A phenylalanine lies at the heart of this site, on a helix with small polar and nonpolar neighbors, exposed loop backbone and charged side chains nearby. It belongs to the target, a PIN domain-containing protein from Halobacteriales. Every structure and every verdict on binding here comes from computation, and nothing has been measured.

Target sequence: MKRHTVNANALIYFSVGILPTAAHEQFRKAAEGKVTLEVPTIALVEAMFIMDRRDEIENIPVPVDAEQALSVFEQLPVTIVEDTPADARELPSHLGVFPSQMHDAMVVSNHANRNTDAIITSDEKMTDDYPTVWA

The starting binder, a 72-residue miniprotein: EKKKKLKELILDFFFFQYDLNQLKKFLKKKKKDGKDEEDKEEVEKLESIVKILQKKSRSFLFIFIILIKEFE

Predicted structure:
């Protein structure tokens, strides 16, 4: 069974219904038990912050705070996984790709340490260096 | 048991919301590419229906957030 790492934007975009087809299909497969989707805790936290701070995601009204966003994310066909000290030890290998994006660096570190098959992400910087699913 | 069925219903509504968004995108493209007035009028009727369904779908999402908290 394939296992994928989900970043914050993918989680948000699923919740407001604007994922590209290939990424969205992974969530359908996860709901059917055919794929495992892992959300690193730092990606969950970033998604909660974004949902709390923004009135809209891509011109879609999002009338939720962080607590409500967490409640919704916990109902999705995803598994929340912890960030670990091993992820922090892995991080330096990825900082060249993410010089100012600490959250993305931790997400790819988690992906590497957990040996997931791909990262579900919109980030074009990741597609050159990591296996990704998006469009 | 009731909590598990609520989770399944909530997930069904997320997938429904996505399908509505995809249909909205298709209708916008069809409207731009429309060749005659009859096609454009039909597309406009469908667009209005989709907008109503999108508004109702978002209202249901808020109701589901409330229901999640009552069943924690």
């Amino acid at each position: 069974m394939k296992r994928h790492t989900v970043n914050a934007n993918a989680l948000i975009y699923f919740s407001v219904g604007i994922l590209p087809t290939a990424a969205h299909e992974q969530f359908r497969k996860a709901a059917e038990g055919k794929v495992t989707l892992e959300v690193p805790t730092i990606a969950l936290v970033e998604a909660m912050f974004i949902m709390d701070r923004r009135d809209e995601i891509e011109n879609i009204p999002v009338p939720v705070d962080a607590e409500q966003a967490l409640s919704v994310f916990e109902q999705l066909p995803v598994t929340i996984v912890e960030d670990t000290p091993a992820d922090a030890r892995e991080l330096p290998s990825h900082l060249g790709v993410f010089p100012s994006q600490m959250h993305d660096a931790m997400v790819v570190s988690n992906h590497a340490n957990r040996n997931t098959d791909a990262i579900i992400t919109s980030d074009e910087k990741m597609t050159d260096d990591y296996p990704t699913v998006w469009a | 048991e009731k909590k598990k069925k609520l989770k399944e219903l909530i997930l069904d509504f997320f997938f429904f919301q996505y399908d509505l968004n995809q249909l909205k995108k298709f209708l916008k493209k069809k409207k731009k590419d429309g060749k005659d007035e009859e096609d454009k009028e039909e597309v406009e009727k469908l667009e209005s229906i989709v907008k109503i369904l999108q508004k109702k779908s978002r209202s249901f999402l808020f109701i589901f957030i409330i229901l999640i908290k009552e069943f924690e």

The binder uses two helices. On the first, Phe14 and Phe15 both meet the central phenylalanine, which happens to be the target's Phe14. The binder's Tyr18 and Asn21 reach target backbone, and its Asp19 pairs with the target's Arg28. The second helix lies along the target's Gln68, Val72 and Gln75. A script chooses replacements in the binder, and each variant is compared with the incumbent, the best design so far.

The variant with Ile10Val, Leu11Phe, Asp19Phe and Ile65Leu is predicted to lose much of its affinity. It has no reliable pose, so only the old contacts can guide us. Ile10, Leu11 and Ile65 rested against the target's Gln75, Pro77 and Val72, respectively, and all change shape. A phenylalanine at 19 also cannot replace the salt bridge to the target's Arg28.

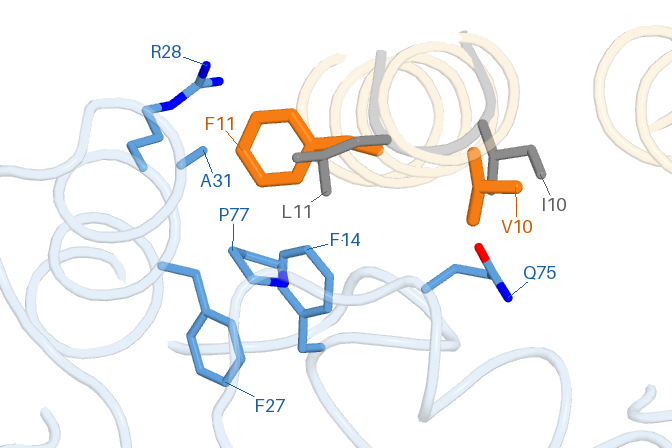
Leu11Phe and Ile10Val laid onto the earlier design's pose near the target's Gln75 and Pro77, with old side chains gray, new ones orange and target residues blue. These views use one predicted model apiece and draw its polar contacts as dashes; some don't hold up in repeat predictions, and the text doesn't count them.

It would seem that Phe14Gly with Tyr18Asn leaves predicted affinity lower. The binder's Phe14 covered the target's Phe14, Ser15, Val72 and Leu76, while Tyr18 lay against the target's Gly17, Leu19 and His24. The new placement is uncertain, but removing both rings probably leaves much less surface to bury.

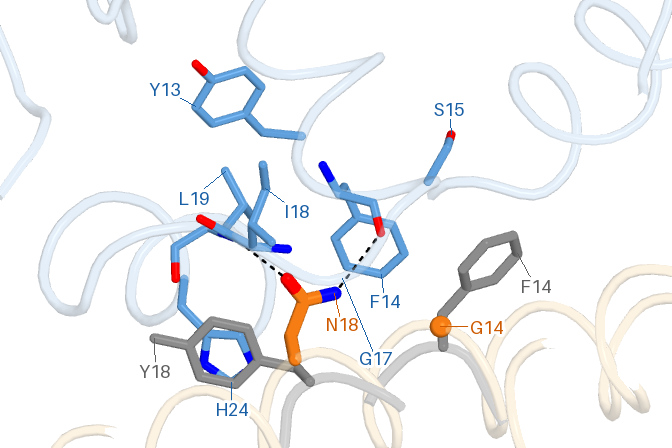
Tyr18Asn and Phe14Gly beside the target's Phe14, Ser15, Leu19 and His24.

Upon Phe14His, Tyr18Arg, Asn21Asp and Phe62Val, the modelled complex forms far less readily, with no dependable arrangement. Histidine brings polarity to a greasy patch, and aspartate lacks the amide donor that Asn21 could offer the backbone of the target's Val16 and Gly17. Tyr18's ring goes too, while Phe62 had no lasting contact to lose.

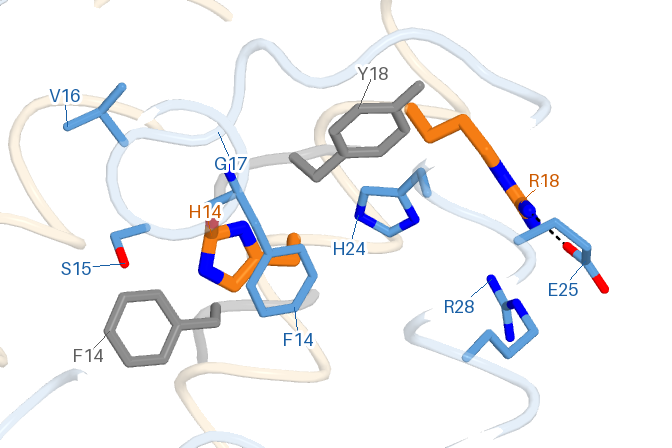
Phe14His and Tyr18Arg near the target's Phe14, Gly17 and His24.

Tyr18Val with Ile65Val in the binder is expected to lower affinity sharply. No trustworthy pose emerges. Valine at 18 cannot supply tyrosine's hydrogen bond to the backbone of the target's Leu19, and at 65 it offers the target's Gln68 and Val72 one carbon fewer. Both losses may count.

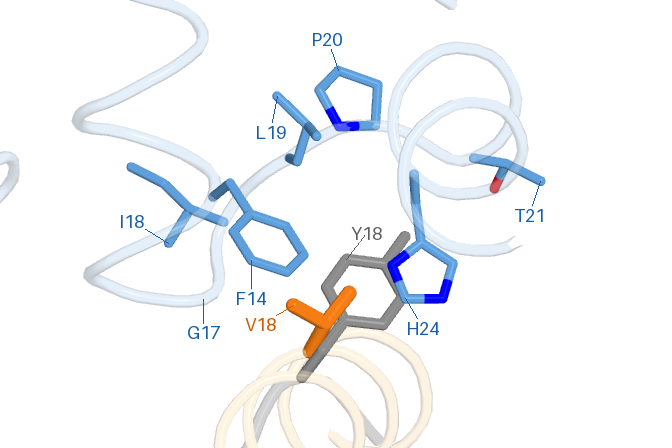
Tyr18Val facing the target's Gly17, Leu19 and His24.

The variant carrying Leu11Asn, Gln17Ser, Ile68Thr and Lys69Arg is predicted to bind far more weakly, and its position is unresolved. Leu11 and Ile68, which leaned on the target's Pro77 and Gln75, both turn polar, a plausible cost. Arginine keeps the charge that Lys69 offered the target's Glu67, and Gln17 only grazed the target's Ser15.

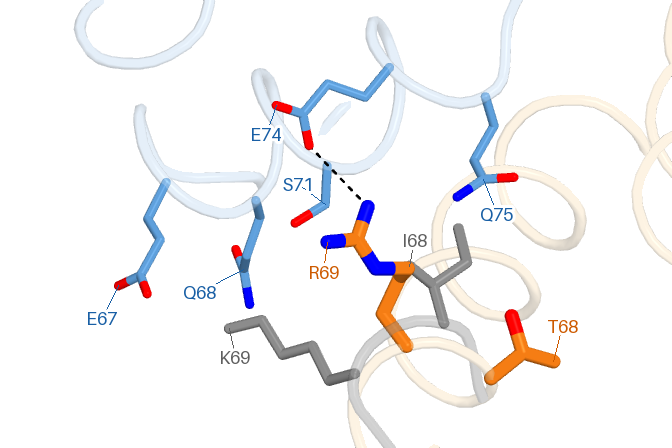
Lys69Arg and Ile68Thr near the target's Glu67, Ser71 and Gln75.

Taken together, Phe15Leu, Gln17Thr, Tyr18Leu and Arg58Gln appear to leave predicted affinity much lower. Phe15 sat among the target's Phe14, His24, Phe27, Arg28 and Ala31, whereas Gln17 and Arg58 were marginal. With no credible pose we can only infer that leucines, though greasy, stand in poorly for the broad rings at 15 and 18.

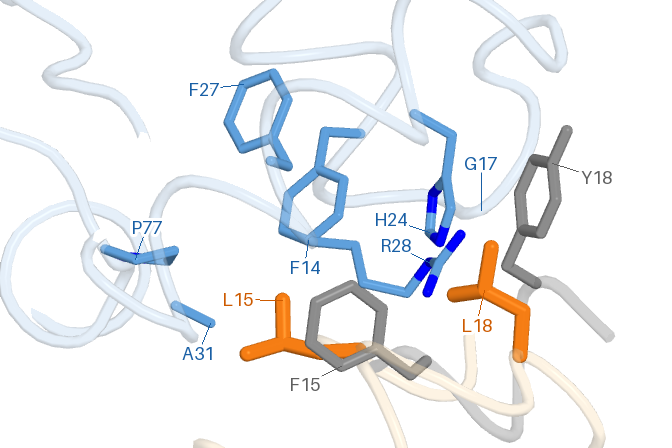
Phe15Leu and Tyr18Leu near the target's Phe14, His24, Phe27 and Arg28.

With Tyr18Asn and Asn21Gly, the computed complex forms less readily and finds no settled geometry. Both original side chains made hydrogen bonds to the target's backbone between Val16 and Leu19. Asparagine is probably too short to take over from tyrosine, and glycine has no side chain to offer.

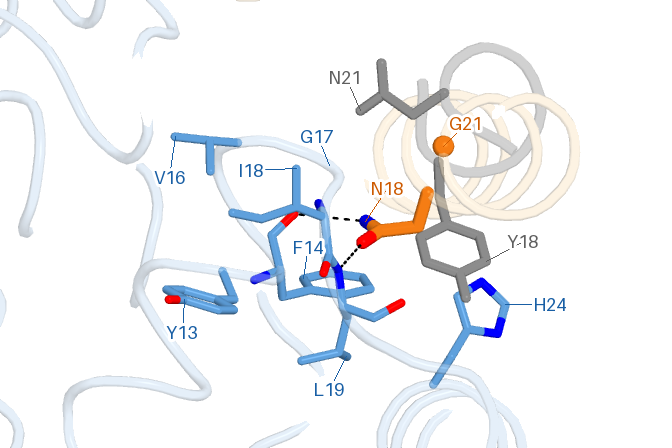
Tyr18Asn and Asn21Gly by the target's Val16, Gly17 and Leu19.

Lys7Gln with Tyr18Trp is expected to raise affinity greatly. Lys7 merely lay against the target's Gln75, and glutamine adds a hydrogen bond to that residue's backbone. Tryptophan keeps the bond to the target's Leu19 backbone while spreading over Gly17, Thr21 and His24, as suits a large ring with its own donor. The binder's Asn21 loses its bond to the target's Gly17. Either replacement could drive the gain, and both enter the incumbent.

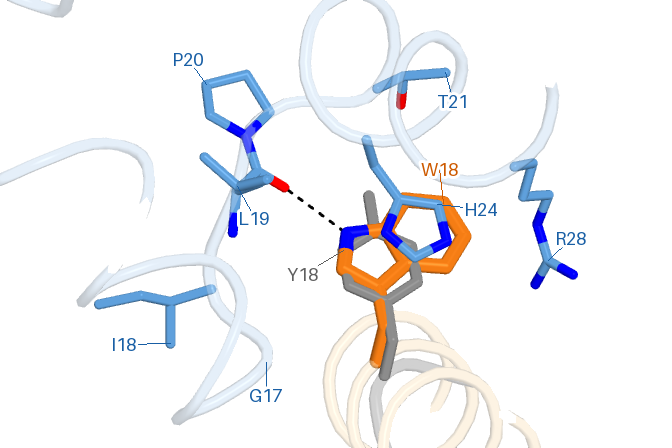
Tyr18Trp against the target's Gly17, Leu19, Thr21 and His24.

The Phe14Asn and Glu72Phe variant is predicted to suffer a large loss of affinity and cannot be placed with confidence. Glu72 only brushed the target's Ser71. The likelier cause is the small polar amide at 14, left to cover the target's nonpolar Phe14, Val72 and Leu76.

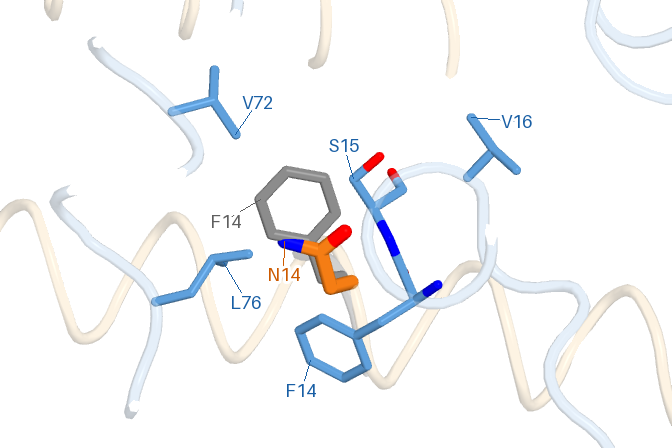
Phe14Asn facing the target's Phe14, Val72 and Leu76.

It would seem that Gln7Met with Ile65Val leaves modelled affinity lower. Methionine still touches the target's Gln75 but gives up the backbone hydrogen bond. Valine keeps the target's Val72 and trades Gln68 for Ser71. The missing bond is an attractive explanation, though the pair cannot be separated.

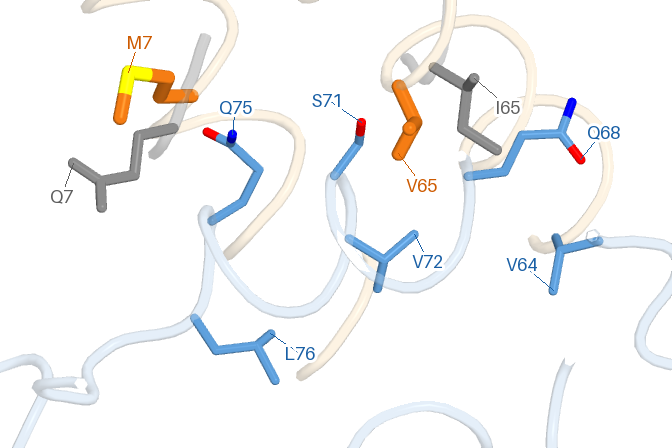
Ile65Val and Gln7Met along the target's Gln68, Ser71, Val72 and Gln75.

Upon Gln7Ile and Trp18His, the predicted complex forms much less readily, and the pose becomes unreliable. Isoleucine's side chain cannot bond to the target's Gln75. Histidine has a ring and a donor, but may be too small to span the target's Gly17, Thr21 and His24 while reaching the Leu19 backbone.

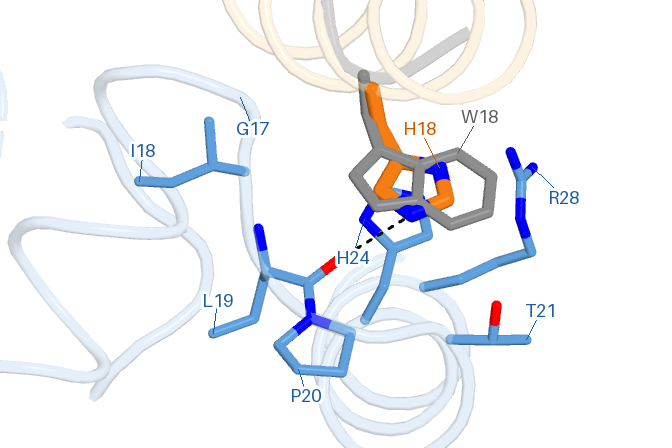
Trp18His near the target's Leu19, Thr21 and His24.

Leu11Ile with Phe62Arg in the binder is expected to raise affinity. Isoleucine keeps the target's Pro77 but lets go of Leu76, and arginine only skims the target's Pro63, where phenylalanine had come to rest. The binder's Asn21 regains its bond to the target's Gly17 backbone. Thinner contacts at the replaced positions do not explain the gain, but this variant becomes the incumbent.

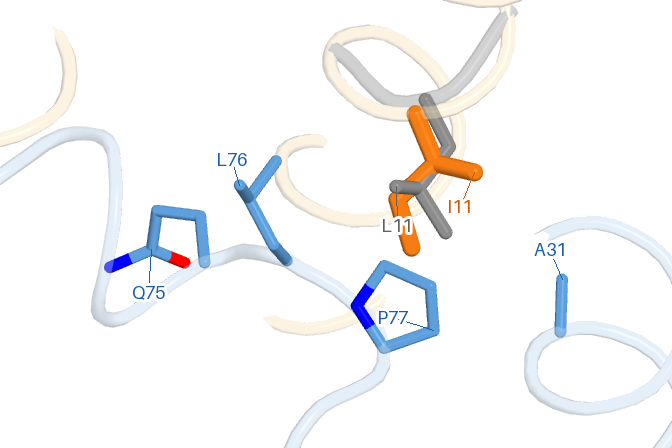
Leu11Ile beside the target's Leu76 and Pro77.

The variant with Phe15Leu, Asp19Ser, Arg62Gln and Ile65Pro is predicted to lose affinity. Leucine retains the target's Phe14 and Arg28 but misses His24, Phe27 and Ala31, and serine abandons the Arg28 salt bridge. Gln62 gains a hydrogen bond to the target's Pro63 backbone, and Pro65 stays in contact, although proline tends to strain helices. The gains, including some nearby, apparently fail to cover the losses.

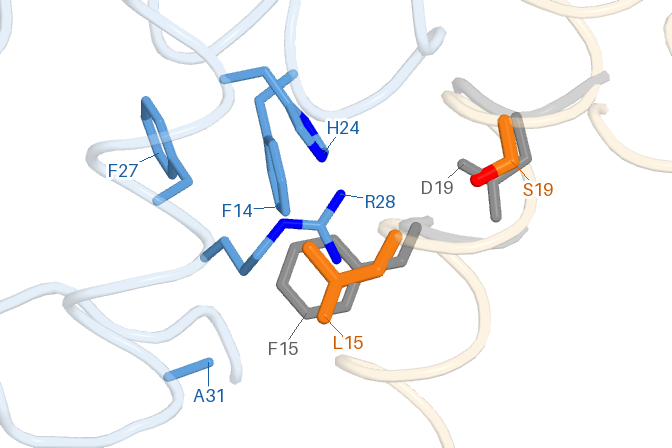
Phe15Leu and Asp19Ser near the target's His24, Phe27, Arg28 and Ala31.

Gln7Met, Asn21Asp, Leu61Ile and Ile65Tyr together seem to leave computed affinity far lower. Ile61 settles against the target's Val64, and Tyr65 bonds to the target's Glu67 while leaving Val72. Meanwhile the hydrogen bonds to the target's Gln75 and Gly17 backbone vanish, as does the salt bridge from the binder's Asp19. The new contacts look like poor compensation for those anchors.

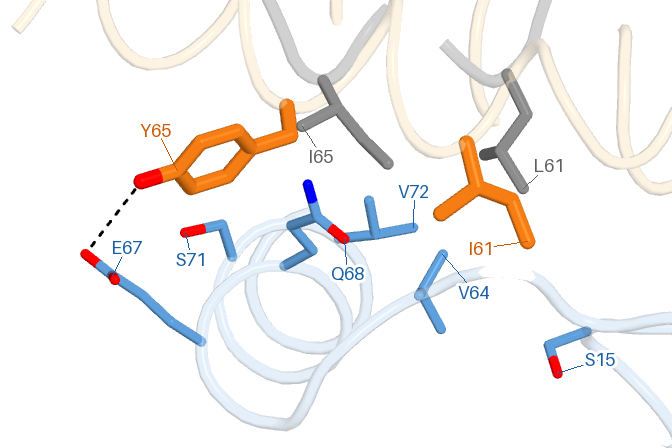
Ile65Tyr and Leu61Ile near the target's Val64, Glu67 and Val72.

After Trp18Phe and Glu72Asn, the modelled complex forms far less readily. Phenylalanine keeps only the target's His24, losing Gly17, Thr21 and the bond to the Leu19 backbone, and the binder's Asn21 releases Gly17 too. Position 72 had little contact to surrender. This suggests that aromatic character is not enough at 18, where reach and a donor both seem useful.

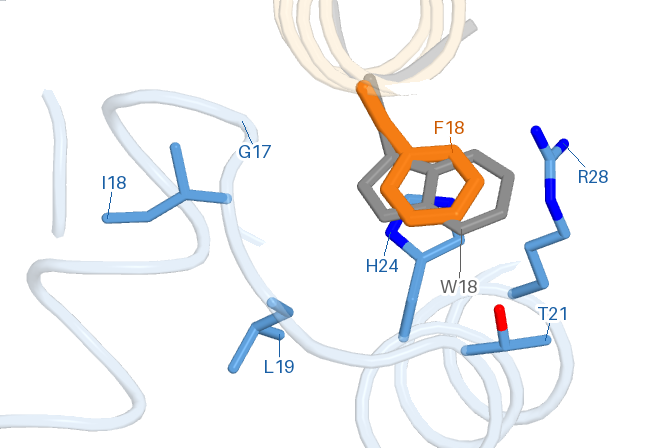
Trp18Phe near the target's Gly17, Leu19 and His24.

Gln7Lys, Phe16Tyr, Leu46Met and Arg58Asn are expected to reduce affinity steeply. Lysine again touches the target's Gln75 without the backbone bond, and the shorter Asn58 no longer reaches the target's Pro61. These losses probably outweigh a new contact between the binder's Leu61 and the target's Pro63. Positions 16 and 46 stay clear of the interface.

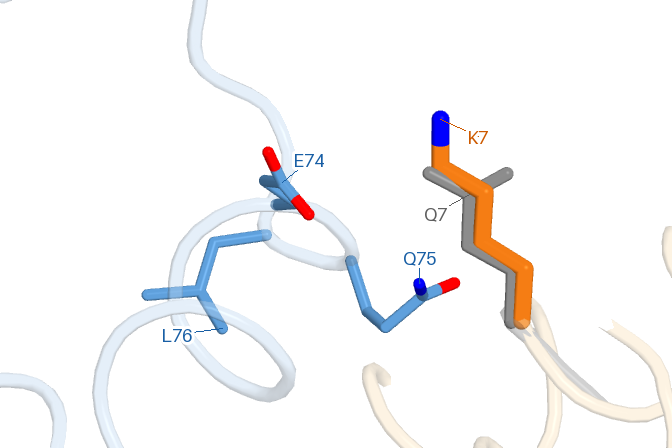
Gln7Lys next to the target's Glu74, Gln75 and Leu76.

The variant combining Gln7Arg, Val43Tyr, Glu47Ile and Gln54Arg is predicted to gain affinity. Arg7 bonds to the backbone of both Gln75 and Leu76 on the target. Since lysine made no such bond, the spread of donors on arginine probably matters more than its charge. Arg54 reaches the target's Ile60, the binder's Lys55 meets Pro61, and its Arg58 bonds to the Ser15 backbone and touches Val16. The binder's Asn21 loses its bond to Gly17, and positions 43 and 47 make no lasting contact. Credit cannot be divided, and all four replacements pass into the incumbent.

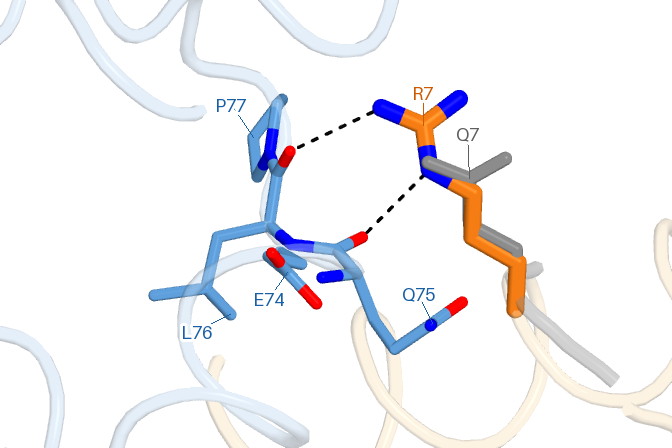
Gln7Arg beside the target's Gln75, Leu76 and Pro77.

It would seem that Leu53Lys with Lys55Ser leaves predicted affinity lower. Lysine's long carbon chain at 55 lay against the target's Pro61, which serine scarcely reaches. Position 53 has no stable target contact either way, so any effect there is probably indirect.

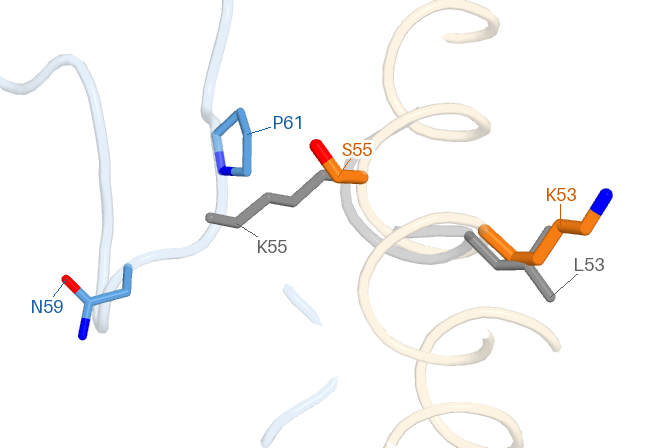
Lys55Ser and Leu53Lys near the target's Asn59 and Pro61.

Upon Arg7Glu, Phe14Leu, Phe15Asp and Asn21Phe, the computed complex forms far less readily and has no convincing pose. Glutamate cannot donate arginine's hydrogen bonds, leucine shrinks the cover over the target's Phe14, and aspartate puts a charge beside the target's Phe27 and Ala31. Asn21 was by now only a glancing contact, so the other replacements are likelier causes.

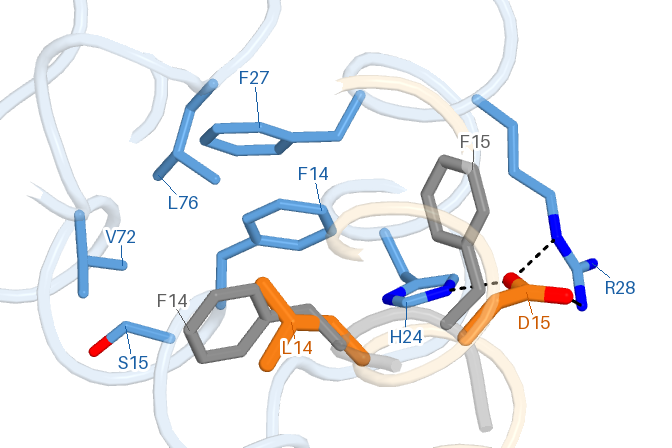
Phe14Leu and Phe15Asp among the target's Phe14, Phe27, Arg28 and Val72.

The best design overall is the incumbent that introduced Arg7. Relative to the start it carries Lys7Arg, Leu11Ile, Tyr18Trp, Val43Tyr, Glu47Ile, Gln54Arg and Phe62Arg, and it is predicted to bind far better, through a confidently modelled interface.

Its sequence: EKKKKLRELIIDFFFFQWDLNQLKKFLKKKKKDGKDEEDKEEYEKLISIVKILRKKSRSFLRIFIILIKEFE

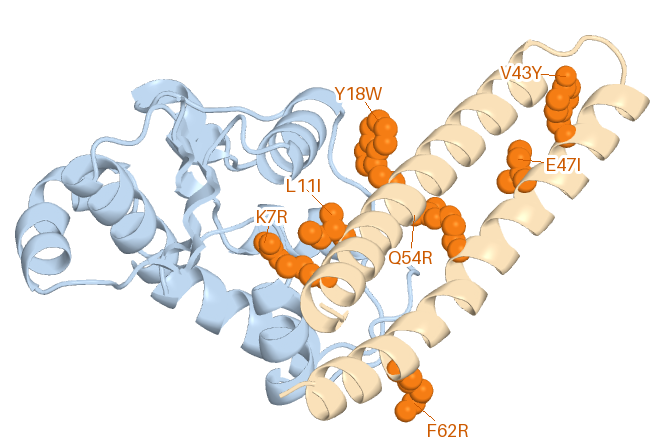
The final complex, with the target pale blue, the binder pale orange and side chains that differ from the start as orange spheres.

Although replacements always came in groups, the predictions favor a recognizable binder. Its core is aromatic: phenylalanines at 14 and 15 around the target's Phe14, and tryptophan at 18, lying against the target's His24 while bonding to the Leu19 backbone. At binder position 7 they favor a long hydrogen-bond donor, arginine or glutamine, for the backbone around the target's Gln75, and at 19 an aspartate for the target's Arg28.

Around that core, the favored design has isoleucines at 10, 11, 65 and 68 against the target's Val72, Gln75 and Pro77. Long side chains at binder positions 54, 55 and 58 cover the target's Ile60 and Pro61, with Leu61 beside its Pro63. The predictions argue against shrinking the core rings or making them polar, putting a ring without a donor at 18, giving up the backbone bond at 7, and shortening the side chains that reach the target's Pro61 loop.